Designing a minibinder for a folate pathway kinase

How can a small protein fit a surface where oily side chains lie among acidic and basic ones? Covering nonpolar groups is favorable, but a charge taken out of water needs a partner. This is the problem posed by our target, 2-amino-4-hydroxy-6-hydroxymethyldihydropteridine diphosphokinase from Vibrionaceae.

Target sequence: MTQVLVSVGSNIEREHHISEGIAALRELDPQCRCSRIFEAVPVGFEGPNFYNLVVELHTELSLEGIMAALREIESRWGRERDAIKFRDRTLDIDLLTYGELSQPEGPTLPRNDVYKFAFTLWPLAELCPDQIIPGDDKTYQEAWDAFSEEQPLWPVTDFSL

The starting binder, with 63 residues and three helices: KSRKMTKEEKEELLAMAEDVYDEYVENGDDDDEDALEREFEKLAENYKSFDAWYMVRMFLRSR

Predicted structure:
């Protein structure tokens, strides 16, 4: 069994899509753990606020296998493409870590979101405070304590899974 | 602390991201999304702003 950390986000019918995304992840691991859900402002562009959380699961799937499974879950709620119009993606699920794997590409792991976004790092520090970030010498809590960029973010209190 | 981007800089970044994405699609290299993400990160880095990183990540997610 390999530990996998995953971000889950939505800004369209977000309670529904988050709920469906988590339900699908529980099919992969019924024992998965979820962080609190956080609301974040889309910085740098116009759009609805989004919900984001992190999920810990354990899998026997290979890296390629788990990536394919996550992509399949997204596709259930993904955008419809047609020649005339595009829609925003309704459910985003991203692989953050795969066990202790640290690599610069194919994909980049840990995903850069771990270091760049409060909406990813805060939930990680909540789930796995004392765990060393793969390829690093800091725990998630230590990285969160040192995180200095101000990004508008708050826990959601009127929705739970 | 990140510097704030001007409206013109934001429009410029989005236009460049669109061009990068259109070239990626036109070249038919759909199996190298990791390389596309790295190209977007390079665009964002030139602005020295958290907003730029956020914008290119959300741009890619919208596609």
């Amino acid at each position: 069994m390999t530990q996998v950390l995953v971000s889950v986000g939505s800004n369209i019918e977000r309670e529904h899509h988050i709920s469906e995304g988590i339900a699908a992840l529980r099919e992969l691991d019924p024992q998965c753990r979820c962080s609190r859900i956080f609301e974040a402002v889309p910085v740098g562009f116009e759009g609805p606020n989004f919900y984001n959380l992190v999920v810990e699961l354990h899998t026997e799937l290979s890296l390629e296998g788990i990536m394919a499974a996550l992509r399949e879950i997204e596709s259930r709620w993904g955008r419809e493409r047609d020649a005339i119009k595009f829609r925003d993606r309704t459910l985003d699920i991203d692989l953050l870590t795969y066990g202790e794997l640290s690599q610069p590409e194919g994909p980049t792991l840990p995903r850069n979101d771990v270091y760049k976004f409060a909406f990813t790092l805060w939930p990680l520090a909540e789930l796995c405070p004392d765990q060393i970030i793969p390829g690093d010498d800091k725990t998630y809590q230590e990285a969160w304590d040192a995180f200095s960029e101000e990004q508008p973010l708050w826990p959601v209190t009127d929705f739970s899974l | 602390k990140s510097r704030k981007m001007t409206k013109e800089e934001k429009e410029e970044l989005l236009a460049m991201a669109e061009d990068v994405y259109d070239e990626y699609v036109e070249n038919g290299d759909d199996d190298d999304e990791d390389a596309l993400e790295r190209e977007f990160e390079k665009l964002a880095e030139n602005y020295k702003s958290f907003d730029a990183w956020y914008m290119v990540r959300m741009f890619l997610r919208s596609r």

All structures and changes in binding here come from computation, not measurement. Each trial edits the best binder so far, called the reference, and is compared with it.

Problem 1. Does R57N strengthen or weaken the predicted complex with the target?

Solution. It weakens it. Neither Arg57 nor Asn57, in the binder's third helix, has reliable contacts to explain why, because neither design can be placed on the target with confidence.

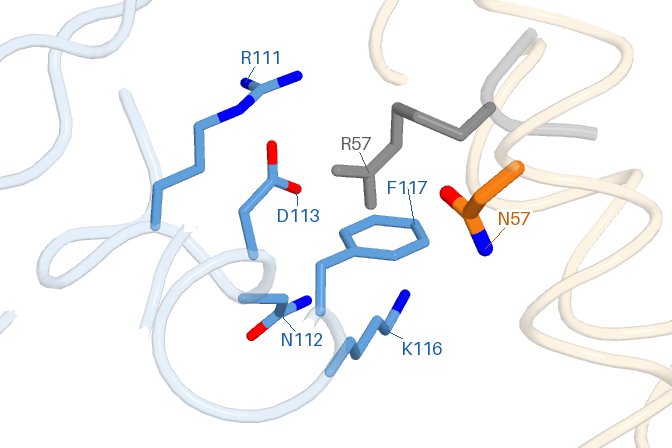
R57N, with the old side chain gray, the new one orange, and target residues including Arg111, Asp113 and Phe117 blue. The close-ups each come from a single predicted structure, whose polar contacts are dashed; only those that persist from model to model count as bonds in the text.

Problem 2. If we introduce E37A and Y54W, does predicted binding go down?

Solution. Yes, it drops. The binder loses an acid in helix 2 and gains a larger ring in helix 3, but with placement uncertain, the cause stays open.

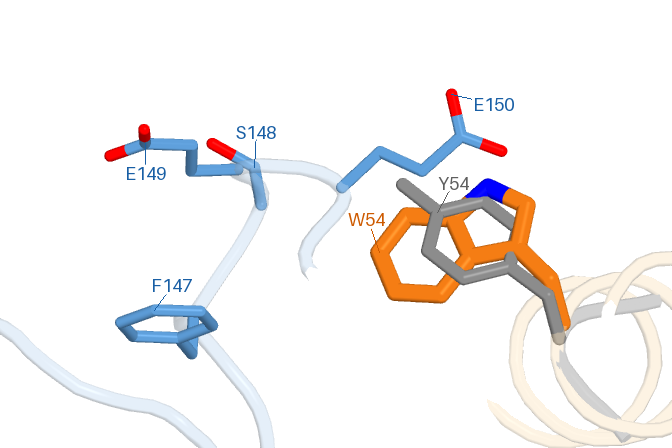
Y54W near target Phe147, Glu149 and Glu150, with the old binder laid onto the new pose.

Problem 3. Is the binder predicted to be worse than the reference after F50W and R61K?

Solution. No, it is expected to bind about the same. Both helix 3 edits keep their chemical class, aromatic and basic, and no dependable pose emerges.

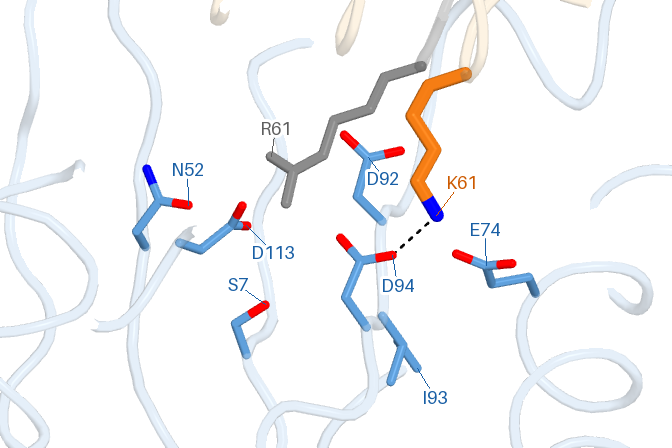
R61K with target Asn52, Asp92 and Asp94.

Problem 4. Does R61K alone strengthen or weaken the modelled complex?

Solution. It does neither. Lysine preserves the positive charge in helix 3, though its partners, if any, remain unknown.

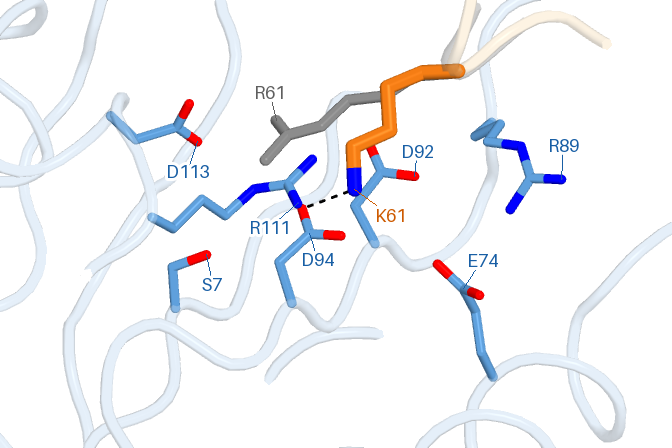
R61K with target Glu74, Asp92 and Asp94.

Problem 5. If we introduce M55T and R61Y, does computed binding go down?

Solution. Yes, it falls. Threonine generally suits a helix less well than methionine, and tyrosine removes a charge, but there are no trustworthy contacts to support either explanation.

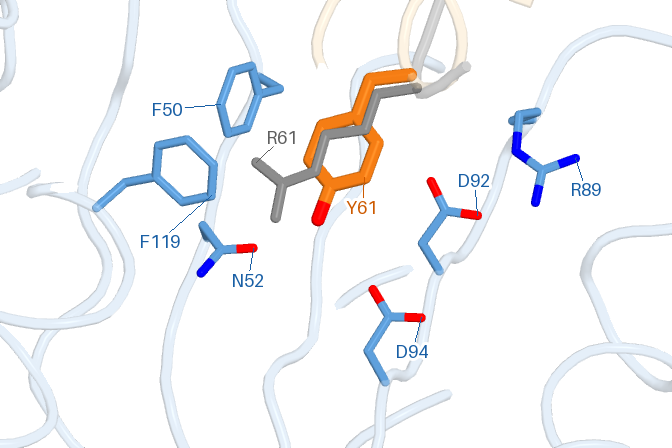
R61Y near target Phe50, Asp92 and Phe119, with the old binder laid onto the new pose.

Problem 6. Do S2K and K10H make a worse predicted binder than the reference?

Solution. No, it fares about the same. A positive charge is added to the binder's opening loop and largely removed from helix 1, and placement stays uncertain. The starting design is still the reference.

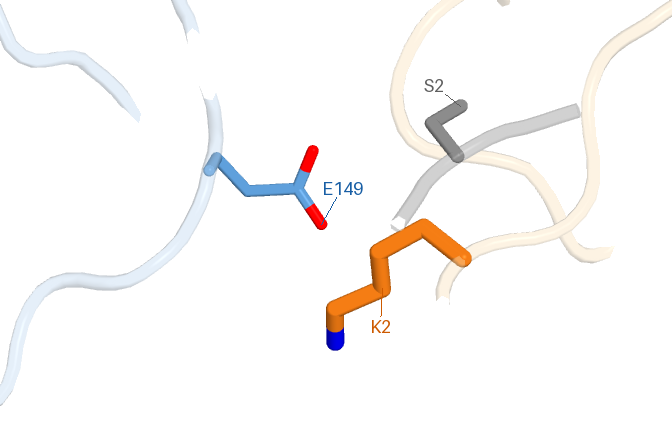
S2K with target Glu149.

Problem 7. Does R63L strengthen or weaken the predicted complex?

Solution. It strengthens it greatly, and this design becomes the reference. The binder now takes a well-defined pose, in which its last residue, Leu63, only grazes target Arg81, Asp88 and Arg89. Such light contact suggests that the gain comes mainly from removing Arg63, which the target's arginines may repel.

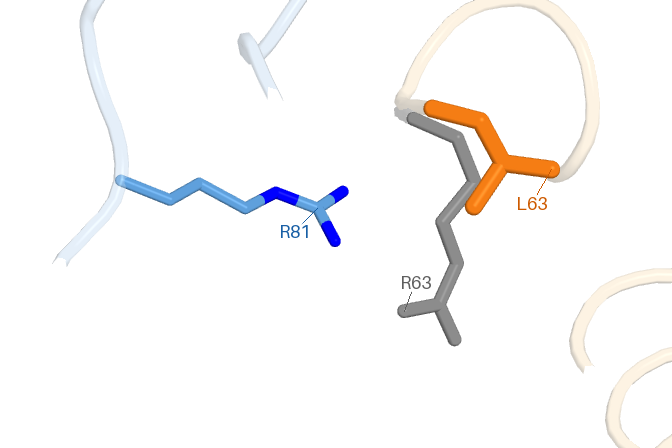
R63L near target Arg81, with the old binder laid onto the new pose.

Problem 8. If we introduce W53F and R61K, does predicted binding go down?

Solution. Yes, it drops sharply, and the pose becomes uncertain. In the reference, binder Trp53 rests against target Lys116 and Phe117. Binder Arg61 lies against target Phe50 and Phe119, hydrogen bonds to Asn52 and forms a salt bridge with Asp92. Both edits alter the contact face of helix 3, so this trial cannot apportion the loss.

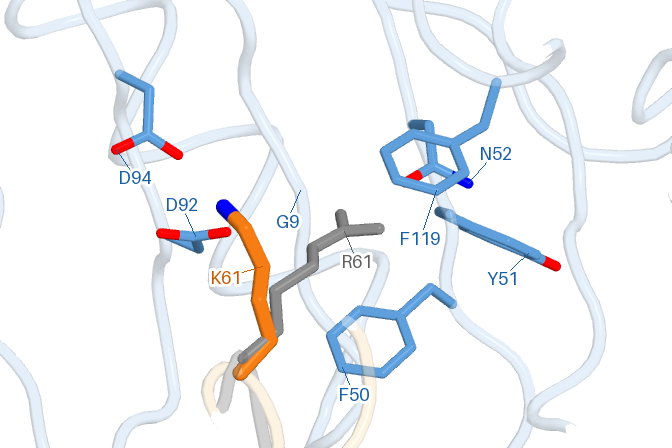
R61K near target Phe50, Asn52 and Asp92, with the variant laid onto the earlier pose.

Problem 9. Is the binder expected to be worse than the reference after V25D and L63Y?

Solution. Yes, far worse, with no reliable placement. Binder Val25 has no steady target contact, but aspartate could destabilize helix 1. Tyrosine might also be too bulky where Leu63 brushes the target's loop residues. Either edit could be responsible.

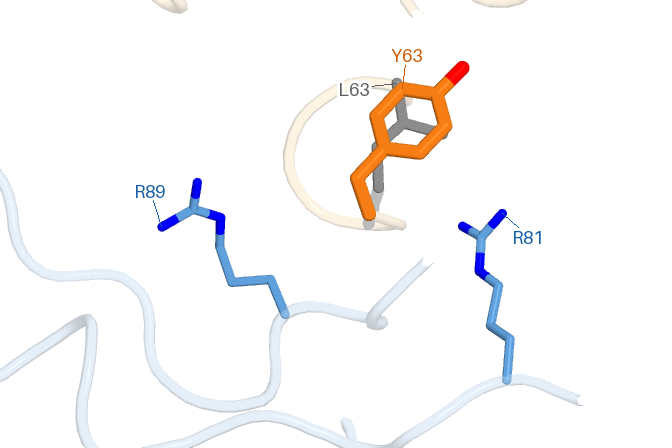
L63Y near target Arg81 and Arg89, with the variant laid onto the earlier pose.

Problem 10. Do W53F and M58Y strengthen or weaken the modelled complex?

Solution. They weaken it greatly, leaving the pose undefined. Binder Met58, in helix 3, nestles among target Ala40, Pro42, Phe45, Phe50 and Phe119. A rigid ring with a polar tip may fit this oily hollow less well than flexible methionine, although W53F changes the interface too.

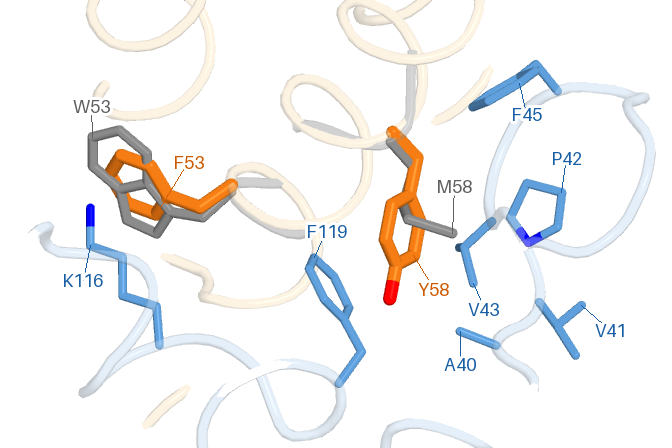
M58Y and W53F near target Pro42, Phe45, Lys116 and Phe119, with the variant laid onto the earlier pose.

Problem 11. If we introduce only R61K into the current reference, does predicted binding go down?

Solution. Yes, steeply, and the pose is no longer dependable. Lysine keeps the charge but lacks the flat guanidinium group that probably lets arginine engage target Asn52 and Asp92 together beside aromatic rings. The same edit is neutral in trial 4, perhaps because that reference has no settled interface to lose.

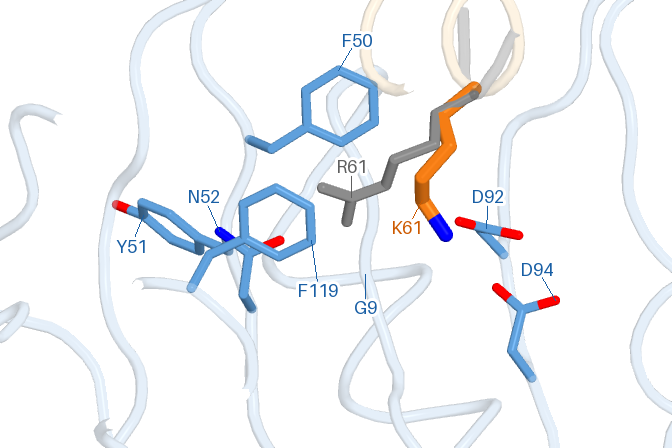
R61K near target Asn52, Asp92 and Phe119, with the variant laid onto the earlier pose.

Problem 12. Does M55R make a worse predicted binder than the reference?

Solution. Yes, much worse. Binder Met55, in helix 3, covers target Val43 and Gly44, whereas the Arg55 design has no clear pose. The likely difficulty is bringing a charge against an uncharged patch of loop.

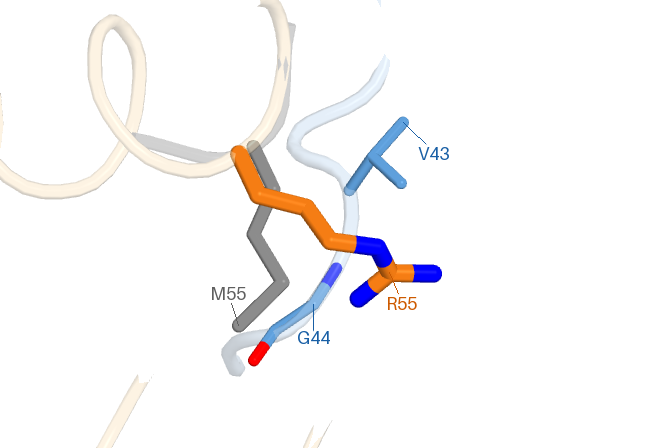
M55R with target Val43 and Gly44.

Problem 13. Do D34F and W53F strengthen or weaken the predicted complex?

Solution. They strengthen it, and both join R63L in the reference. In the binder's second helix, Asp34 has no steady partner, while Phe34 reaches target Met67 and Pro107. Binder Phe53 keeps tryptophan's contact with target Phe117 but gives up Lys116. Nearby, binder Glu33 switches its salt bridge from target Arg89 to Arg71. The new nonpolar contact plausibly helps, but neither edit is tested alone.

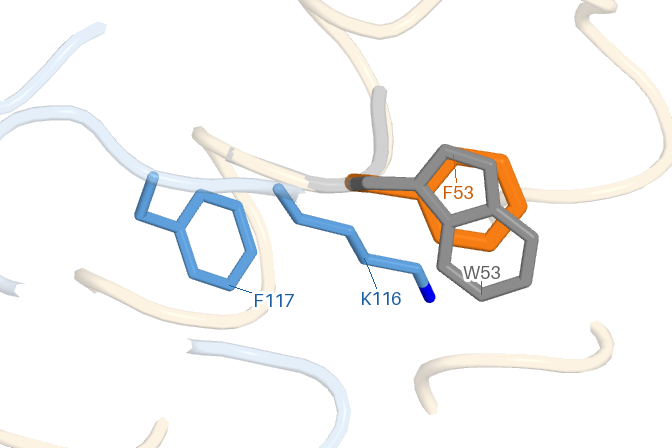
W53F with target Lys116 and Phe117.

Problem 14. If we introduce F59Y and R61Y, does computed binding go down?

Solution. Yes, it drops. In helix 3, Tyr59 meets target Phe45 as Phe59 does. Binder Tyr61 gains a hydrogen bond to target Asp94, but loses arginine's salt bridge to Asp92, hydrogen bond to Asn52 and contact with Phe119. Binder Arg57 also loses its bridge to target Asp94. This disrupted polar network may explain the drop, though F59Y could contribute.

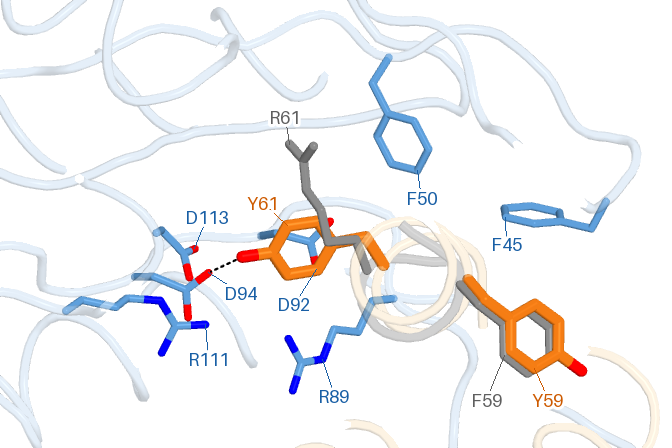
R61Y and F59Y with target Phe45, Phe50, Asp92 and Asp94.

Problem 15. Is the binder predicted to be worse than the reference after R57K and M58Y?

Solution. Yes, far worse. Binder Lys57 retains arginine's salt bridges to target Asp94 and Asp113. Binder Tyr58 still touches target Phe45 and Phe50, but loses methionine's contacts with Ala40, Pro42 and Phe119. A poor fit for tyrosine would agree with trial 10, although neither trial isolates it.

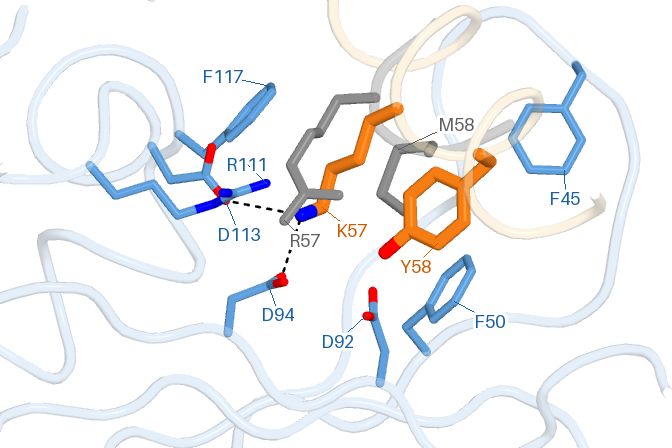
R57K and M58Y with target Phe45, Phe50, Asp94 and Asp113.

Problem 16. Does K4F strengthen or weaken the modelled complex?

Solution. It weakens it greatly, and placement becomes uncertain. Lys4, in the binder's opening loop, forms a salt bridge with target Glu150. Phenylalanine cannot supply that pairing, which suggests that the charge helps to position the binder.

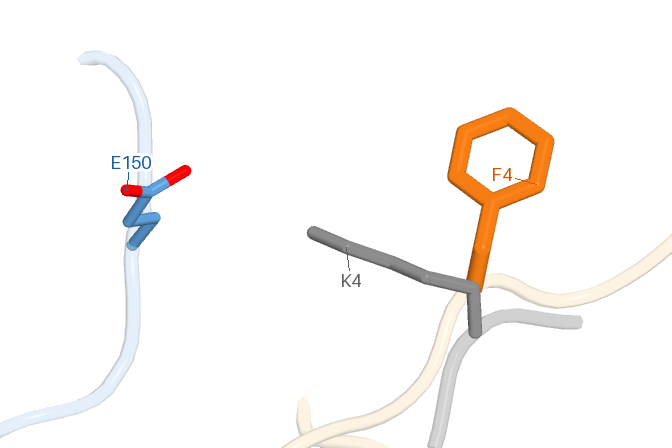
K4F with target Glu150.

Problem 17. If we introduce E45D and R61K, does predicted binding go down?

Solution. Yes, it drops sharply, and the pose shifts. Binder position 45, in helix 2, has no steady target contact with either acid. Binder Lys61 bridges to target Glu74, Asp92 and Asp94, but abandons Asn52, Phe50 and Phe119, and binder Lys4 parts from target Glu150. The new salt bridges apparently cannot replace the original fit, though E45D may share the blame.

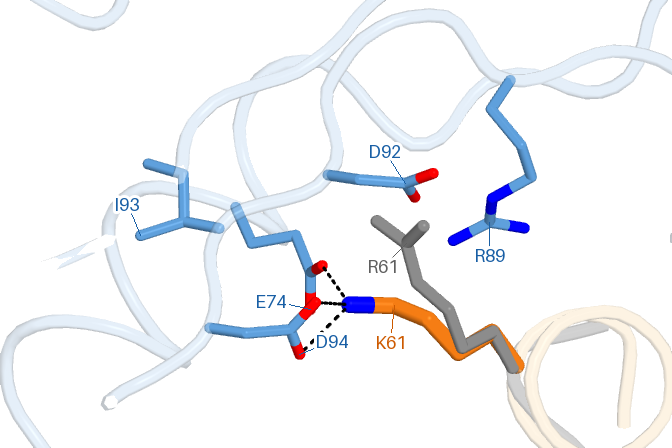
R61K near target Glu74, Asp92 and Asp94, with the old binder laid onto the new pose.

The best design overall comes from trial 13. It carries D34F, W53F and R63L, has a confidently modelled interface, and is predicted to bind far better than the start.

Final sequence: KSRKMTKEEKEELLAMAEDVYDEYVENGDDDDEFALEREFEKLAENYKSFDAFYMVRMFLRSL

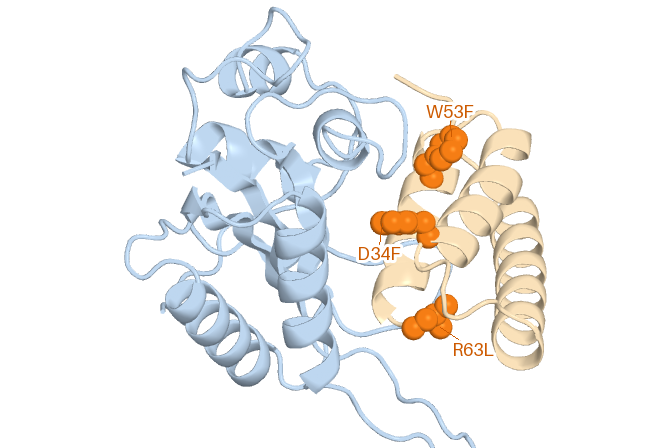
The final complex, with the target pale blue, the binder pale orange, and side chains that differ from the start as orange spheres.

The predictions favor an interface carried by the binder's third helix. Arg61 pairs with target Asp92 and Asn52, and Arg57 with target Asp94 and Asp113. Flexible, nonpolar Met55 and Met58 cover the target's stretch from Ala40 to Phe45. Binder Phe53, Tyr54 and Phe59 add aromatic packing, although their separate contributions are untested.

Beyond that helix, the predictions favor a positive side chain at binder position 4 for target Glu150, leucine over arginine at 63, and, together with Phe53, a phenylalanine at 34 for target Met67 and Pro107. They argue against arginine at 55, against lysine at 61 once the pose is established, and, more tentatively, against tyrosine at 58 or 61.